# Nanobody variants against a Pseudomonadota methyltransferase domain

A helical glutamate of the target, met by both CDR1 and CDR2 of the starting nanobody, marked this site on a methyltransferase domain-containing protein from Pseudomonadota. All structures were predicted and all binding outcomes computed from them, with nothing measured.

Target sequence: MSARHQEILKDNLFTGKIGAEYEFLRIMCPNHTVLAKRVGETVAEWKPGAALKGVEVGCGTGISTLALLAARDDLTLIAIDSAAKMIDQARESLADYVSRGRVDFRQADALEALKALPAASVDVVASNYAIHNFTQDYRAQVLAEIHRVLVPGGLFVNGDRYAIDDRAAHLADTQAMVRQWFRLFRELDRLDLLEDWIVHLYSDESPEHIMYYQPSLTQLAETGFAVTVDFREGVDTLLKAIKT

Starting nanobody: EVQLVESGGGVVQPGGSLRLSCAASGFPSKGGVLYWYRQAAGIERELIASIFSDGSTNYVDSVKGRFTISRDNSENTMYLQMNSLRAEDTGLYYCAKITLSSNARPGWFGGVKFVWGQGTLVTVSS

Modelled complex:
């Protein structure tokens, strides 16, 4: 491999183990990785020239965490996830950022971790494909705590799945996604993993969890946010919620 | 042991054509989805096309209508026919195949592995 080839390959942000996860998500859920990058870009453009203190809710293995940290050098981040395996892998994958004091990974319940923070103490709260996993009641509490911990004029940025309000359109979108999953998991000979993805989807679609688009915009407004939607394709949405 | 090897890159003028090949070896089966990626200097890699074992294909919008992916399962080889080439198509083109280890788990993708080729360079210039 030539020196030119090696130079080109260096420009990938997502490499190694986290790179494999990133590329699998790109194939499974193309907009998931689009929104991870858009969350990072949104924070990069937010109040340029000022060092930011941030919190990430539901950081997983660190895909959107890496997008955030790479987008600007003056961001320090508390990254929260309840799953030990997620946190352990995120710490390993982003060890360089951890050693430089750029991120503190915390295994914690999201609500409890937010409650431990002072009011008006953070500039930005970010999340990617985590808020939709909460039950309706828990989600309402998390959103209220996000509002409380943000400084006045602070930003909550969320890349997430917001169900289509028209039921027929939502079912059609879901069917198209499930068809793609069947094709892929058959080719991988991993229908056992498809089973788990279907069960996750079934939970996400339940009345207890489903996060409809317009009711969610209303919920954010009633919590005290001014909301702008910067991207929406099917269910996949990037929104900014500014504490008013 | 498992390996993907690309070939067919070179220098071509705008509007020209190239045909890339990806030869797979060491895999226990000839099936599975094969992917083409490209990467220009200074930017991240882009997934541009995929082909399933049944011959069905997917493309990103930027190459749709200009590039055609195909496969020959008997020779365990995938092809990318690139027509109407533009300067912005310049980059390193490489193929990939996903494997999932026996340790992969639901909701956690620590067992996902991509087998990557080394890449073949395509330069579109006058």
């Amino acid at each position: 491999m030539s020196a030119r080839h090696q130079e080109i390959l260096k420009d990938n942000l997502f490499t190694g183990k986290i790179g494999a996860e990133y590329e699998f998500l790109r194939i499974m859920c193309p907009n998931h990785t689009v929104l991870a990058k858009r969350v990072g870009e949104t924070v990069a453009e937010w109040k340029p020239g000022a060092a930011l203190k941030g919190v990430e809710v539901g950081c997983g293995t660190g895909i959107s965490t890496l997008a955030l940290l790479a987008a600007r050098d003056d961001l320090t981040l508390i990254a929260i996830d309840s799953a030990a395996k997620m946190i352990d892998q995120a710490r390993e994958s982003l060890a360089d950022y951890v050693s430089r004091g750029r991120v503190d990974f915390r295994q914690a319940d999201a609500l409890e971790a937010l409650k431990a923070l002072p009011a008006a103490s953070v500039d930005v709260v970010a999340s990617n494909y985590a808020i939709h996993n909460f039950t309706q009641d828990y989600r309402a509490q998390v959103l209220a705590e996000i509002h409380r911990v943000l400084v006045p004029g602070g930003l909550f940025v969320n890349g997430d799945r917001y169900a289509i309000d028209d039921r027929a359109a939502h079912l059609a979108d879901t069917q198209a996604m499930v068809r793609q999953w069947f094709r892929l998991f058959r080719e991988l000979d991993r229908l056992d993993l498809l089973e788990d993805w279907i069960v996750h989807l079934y939970s996400d679609e339940s009345p207890e969890h489903i996060m409809y688009y317009q009711p969610s915009l209303t919920q954010l407004a009633e919590t005290g946010f001014a909301v702008t939607v910067d991207f929406r394709e099917g269910v996949d949405t990037l929104l900014k919620a500014i504490k008013t | 042991e498992v390996q993907l090897v690309e070939s067919g890159g070179g220098v071509v003028q705008p509007g020209g054509s190239l045909r890339l090949s990806c030869a797979a070896s060491g895999f226990p089966s000839k099936g599975g989805v094969l992917y083409w990626y490209r990467q220009a200097a200074g930017i991240e890699r882009e997934l541009i096309a995929s082909i399933f074992s049944d011959g069905s294909t997917n493309y990103v919008d930027s190459v749709k209508g200009r590039f055609t992916i195909s496969r020959d399962n008997s020779e365990n080889t995938m092809y990318l026919q690139m027509n109407s080439l533009r300067a912005e198509d310049t980059g390193l083109y490489y193929c990939a195949k996903i494997t999932l280890s026996s340790n992969a788990r639901p909701g956690w993708f620590g067992g996902v592995k991509f087998v990557w080729g080394q890449g073949t360079l395509v330069t579109v210039s006058s």

Numbering runs sequentially along each chain, without an antibody scheme. That glutamate was target E187. The binder's CDR3 covered a hydrophobic patch around target F24, while its framework lay against the target's N-terminal region. Each step mutated the parent sequence, meaning the best design up to that point.

## Step 1: G to I at position 107

Changing G to I at position 107 left the ranking about level. This CDR3 residue traded a glancing contact with target M86 for one with W197, while binder W108 lost its hydrogen bond to target Q89 and binder F109 left target W197. The parent sequence was kept.

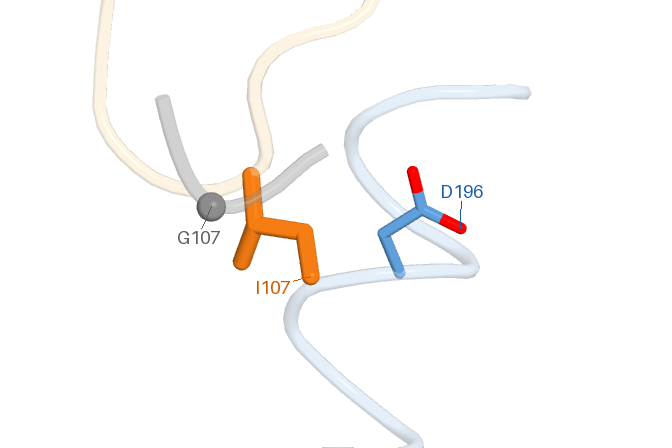
G to I at position 107 near target D196, with the old side chain gray, the new one orange and the target blue. Dashes in these pictures mark polar contacts in a single prediction; the discussion ignores those that don't recur across predictions.

## Step 2: F to W at position 52, F to L at position 109

Together, F to W at position 52 (CDR2) and F to L at position 109 (CDR3) gave a predicted loss. The leucine kept the same partners, and the larger tryptophan added target I27 and L184. However, the pose shifted and binder Y37 lost its hydrogen bond to target E23, so the extra packing may have cost fit elsewhere.

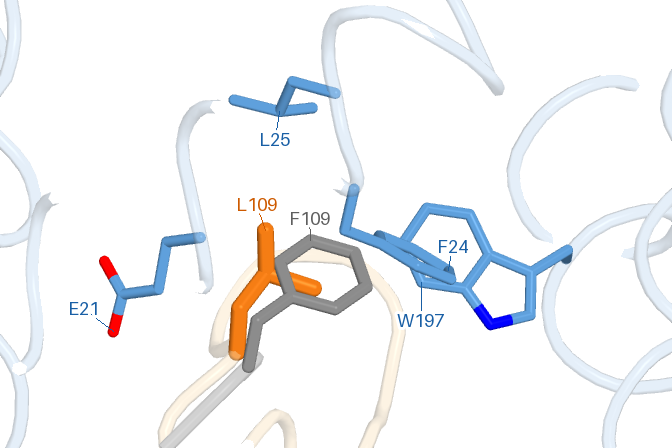
F to L at position 109 among target E21, F24, L25 and W197.

## Step 3: W to S at position 108, F to A at position 109

Predicted affinity fell sharply with W to S at position 108 and F to A at position 109. The two rings had covered target E21, F24, L25, M86, Q89 and W197. Serine found no lasting partner and alanine reached only E21, suggesting that CDR3 needed bulk at one or both positions.

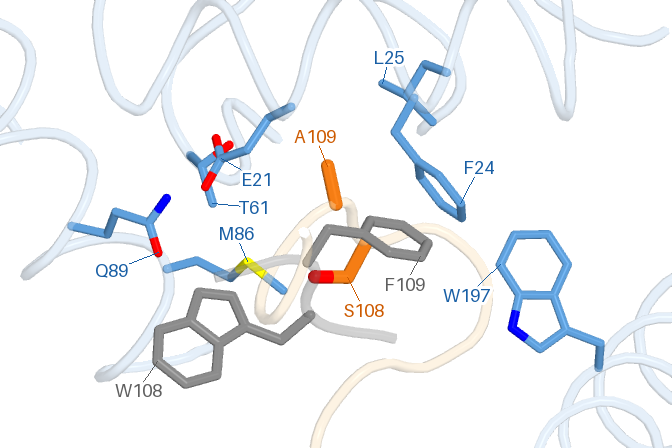
W to S at position 108 and F to A at position 109, with target residues including F24, M86, Q89 and W197.

## Step 4: Y to F at position 35, F to Y at position 114

The variant with Y to F at position 35 (CDR1) and F to Y at position 114 (CDR3) ranked far worse. Both original rings had rested on target I27, with binder F114 also meeting target A20, E23 and F24. The variant could not be placed reliably, so contacts could not show whether the removed or the added hydroxyl mattered.

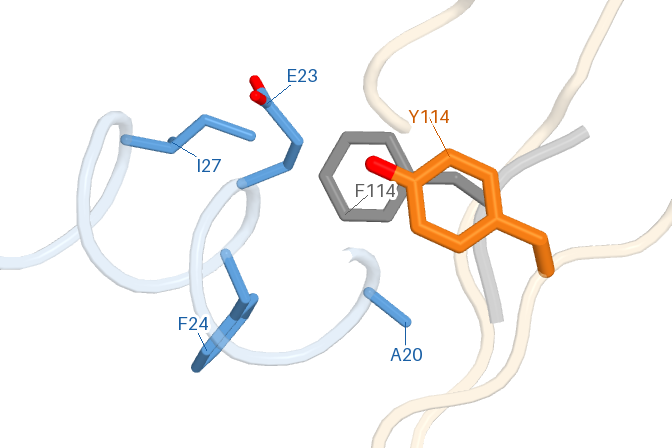
F to Y at position 114 beside target A20, E23, F24 and I27.

## Step 5: F to N at position 114

On its own, F to N at position 114 brought a large predicted loss. No dependable pose emerged, but a small polar amide was probably a poor substitute for a ring lying against target A20, F24 and I27.

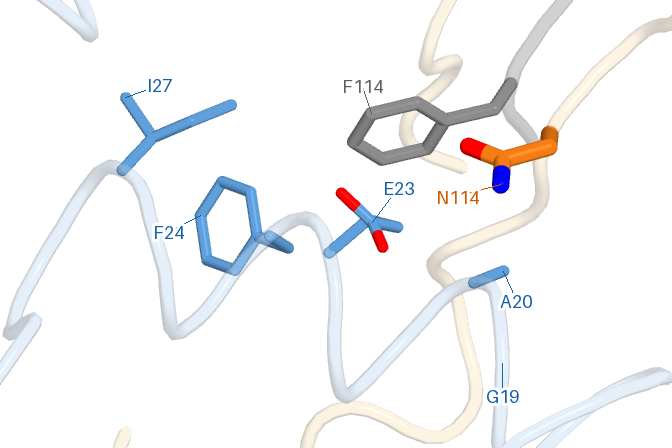
F to N at position 114 with target G19, A20, E23, F24 and I27.

## Step 6: G to R at position 32, N to D at position 58

Combining G to R at position 32 (CDR1) with N to D at position 58 (CDR2) produced a predicted gain, and both entered the parent sequence. The aspartate turned a marginal contact with target R183 into a salt bridge. The arginine only grazed target E187, where glycine had made a backbone hydrogen bond, but binder V33 gained such a bond and binder K30 paired with target D189. Charge pairing plausibly helped, though neither mutation was tested alone.

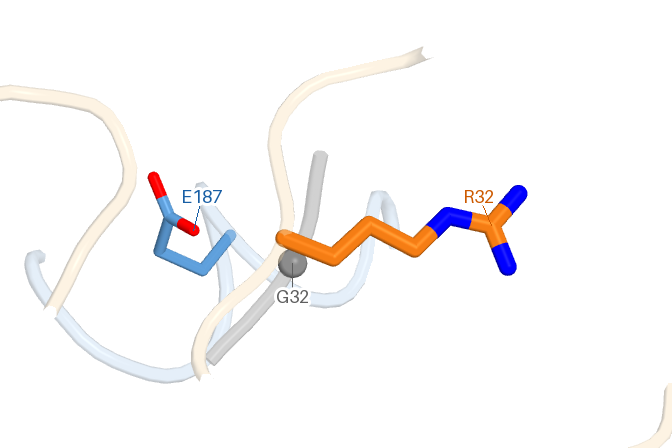
G to R at position 32 next to target E187.

## Step 7: P to S at position 106

The mutation P to S at position 106 was predicted to stabilize the complex and was carried forward. Proline had lain against target D196 and W197, whereas serine held no steady contact. Binder W108 took over both partners and added a backbone hydrogen bond to W197. Removing the rigid proline may have let CDR3 rearrange.

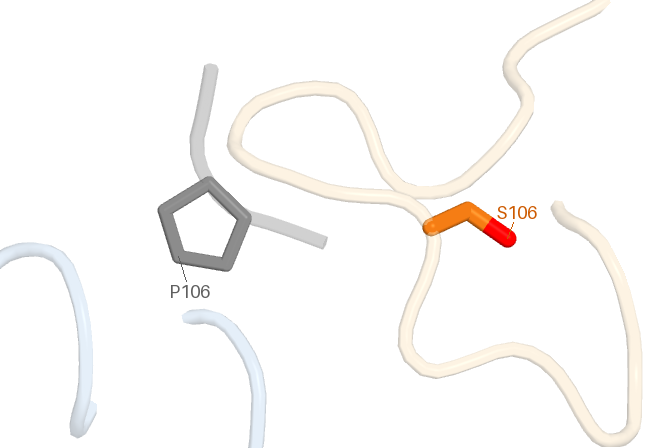
P to S at position 106, with the old binder overlaid on the new pose and no target residue near enough to draw.

## Step 8: F to W at position 52, R to S at position 105

A large predicted loss followed F to W at position 52 with R to S at position 105 (CDR3). The phenylalanine's packing against target R183 and E187 disappeared, as did the arginine's salt bridge to target D192. Neither replacement engaged the target consistently, so either could have been responsible.

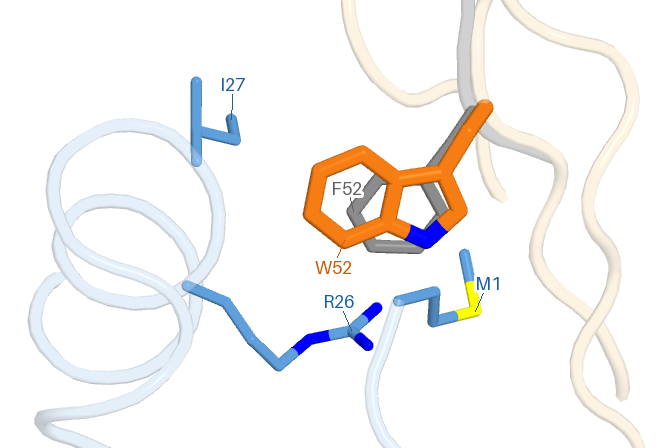
F to W at position 52 with target M1, R26 and I27, the old binder overlaid on the new pose.

## Step 9: F to H at position 52

With only F to H at position 52, the design ranked far worse. Its pose was too uncertain to interpret. The smaller, more polar ring may have been less suited to the aliphatic stems of target R183 and E187.

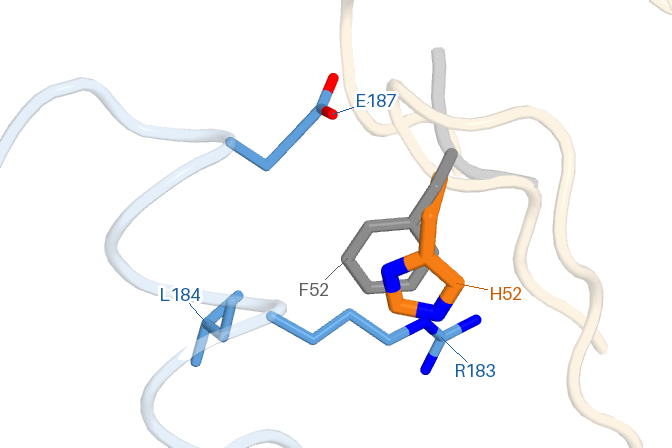
F to H at position 52 near target R183, L184 and E187, the variant overlaid on the earlier pose.

## Step 10: F to H at position 52, L to R at position 100

Pairing F to H at position 52 with L to R at position 100 (CDR3) was predicted to destabilize the complex severely. Histidine kept the old packing and hydrogen-bonded to target E187, but binder R32 and V33 lost their backbone bonds to that glutamate. Arginine gave up leucine's contact with target L188 and formed a salt bridge to target D192, while lying close to the like charge of target R190. The new polar contacts apparently did not cover these costs.

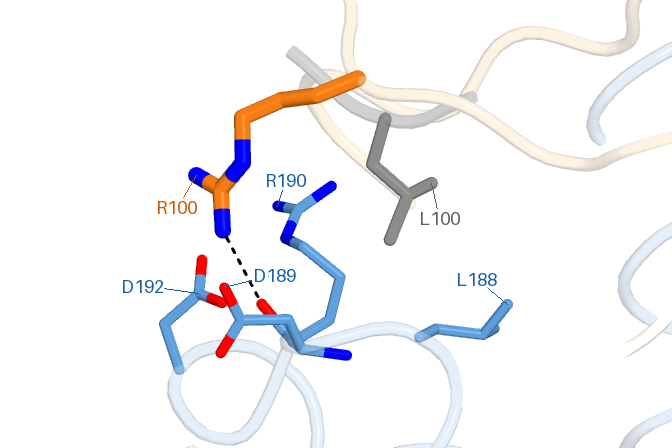
L to R at position 100 among target L188, D189, R190 and D192.

## Step 11: V to M at position 33, F to W at position 52

Predicted affinity dropped steeply after V to M at position 33 (CDR1) and F to W at position 52. Both larger side chains reached target L184, but position 33 lost its backbone hydrogen bond to target E187, and binder W108 lost its bond to target W197. Crowding around the glutamate was one possible cause.

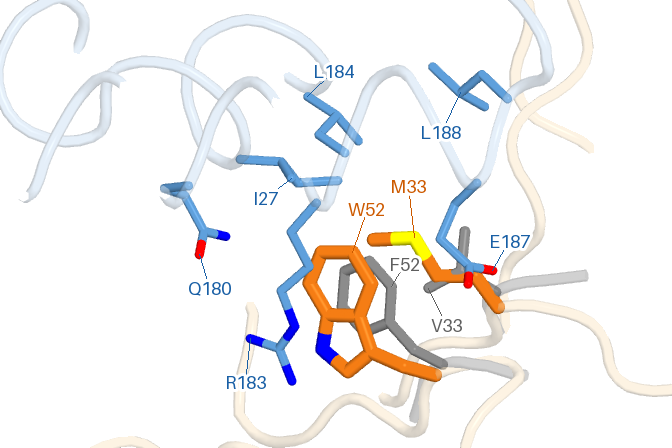
V to M at position 33 and F to W at position 52, with target residues including R183, L184 and E187.

## Step 12: F to W at position 52, T to A at position 57

The CDR2 mutations F to W at position 52 and T to A at position 57 ranked far worse than the parent sequence. In a shifted pose, tryptophan sat on target R26 and I27 instead of R183 and E187, and alanine lost threonine's faint contact with R183. Binder V33 also left target E187, again suggesting that the larger ring fitted the original arrangement poorly.

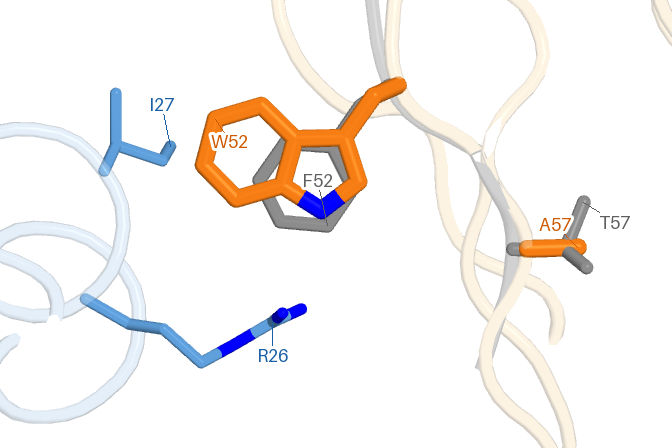
F to W at position 52 and T to A at position 57 with target R26 and I27, the old binder overlaid on the new pose.

## Step 13: G to I at position 107

Changing G to I at position 107 raised predicted affinity this time, and the mutation was retained. Glycine had only brushed target L193, while isoleucine packed against the hydrophobic target residues F24 and W197. Binder W108 moved onto target E21 and L25, and binder L100 gained target L193. The same mutation had been neutral in step 1, so its value depended on the intervening changes, most plausibly the neighbouring serine at 106.

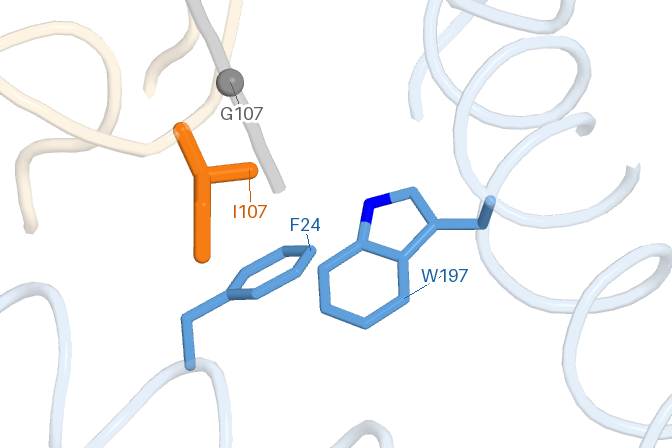
G to I at position 107 with target F24 and W197, the old binder overlaid on the new pose.

## Step 14: G to A at position 110

Mutating G to A at position 110 led to a predicted loss. This CDR3 residue's light contacts moved from target K17, E21 and Q89 to R190 and L193, and binder F109 lost its backbone hydrogen bond to target E21. The loop's shape may have relied on glycine's backbone freedom.

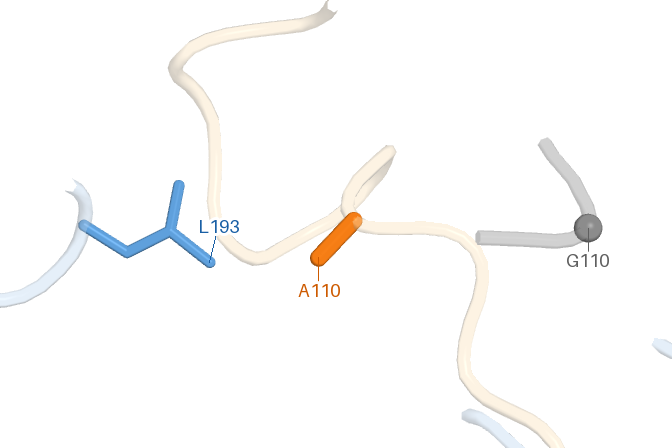
G to A at position 110 near target L193, the old binder overlaid on the new pose.

## Step 15: F to E at position 109

The design carrying F to E at position 109 ranked worse. Phenylalanine had packed against target K85, M86 and Q89, with backbone hydrogen bonds to E21 and Q89. Glutamate offered only a salt bridge to K85, probably too little in exchange.

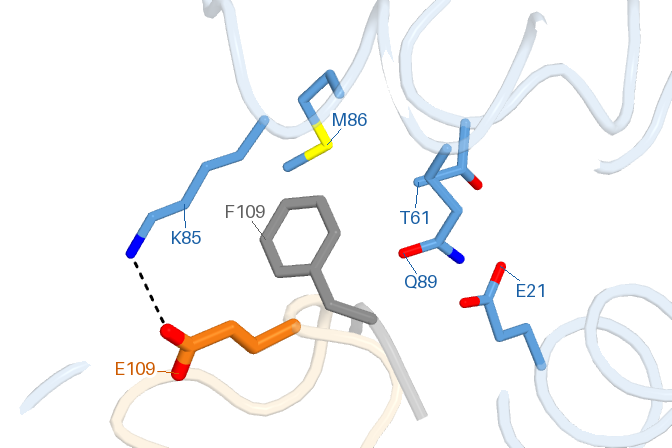
F to E at position 109 with target E21, T61, K85, M86 and Q89.

## The resulting design

The best design came from step 13 and ranked far better than the start, with a confidently predicted interface. It carried G to R at position 32, N to D at position 58, P to S at position 106 and G to I at position 107.

Final sequence: EVQLVESGGGVVQPGGSLRLSCAASGFPSKGRVLYWYRQAAGIERELIASIFSDGSTDYVDSVKGRFTISRDNSENTMYLQMNSLRAEDTGLYYCAKITLSSNARSIWFGGVKFVWGQGTLVTVSS

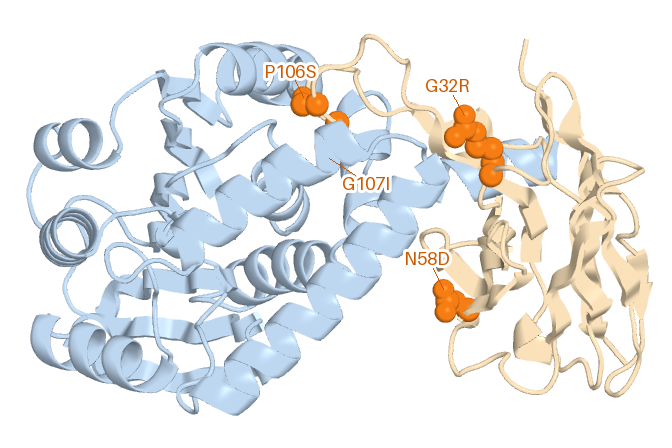
The final complex, with the target pale blue, the binder pale orange and side chains differing from the start as orange spheres.

## What the predictions favored

The predictions favored a hydrophobic CDR3: binder I107 on target F24 and W197, binder L100 on target L188 and L193, and aromatic rings at 108, 109 and 114. Serine at 106 and glycine at 110 appeared to help position these side chains.

Around target R183 and E187, the preferred binder combined F52 packing, hydrogen bonds from V33 and S53, and an acidic D58, which was tested only alongside R32. In the unmutated framework, binder Y37 and R45 held target E23, while binder Q39 bonded to target I8 and N12.

The predictions disfavored histidine at 52, every combination containing tryptophan there, asparagine at 114, glutamate at 109, alanine at 110, and shrinking 108 and 109 together. New salt bridges accompanied a predicted gain when added to existing packing, but not when they came at its expense.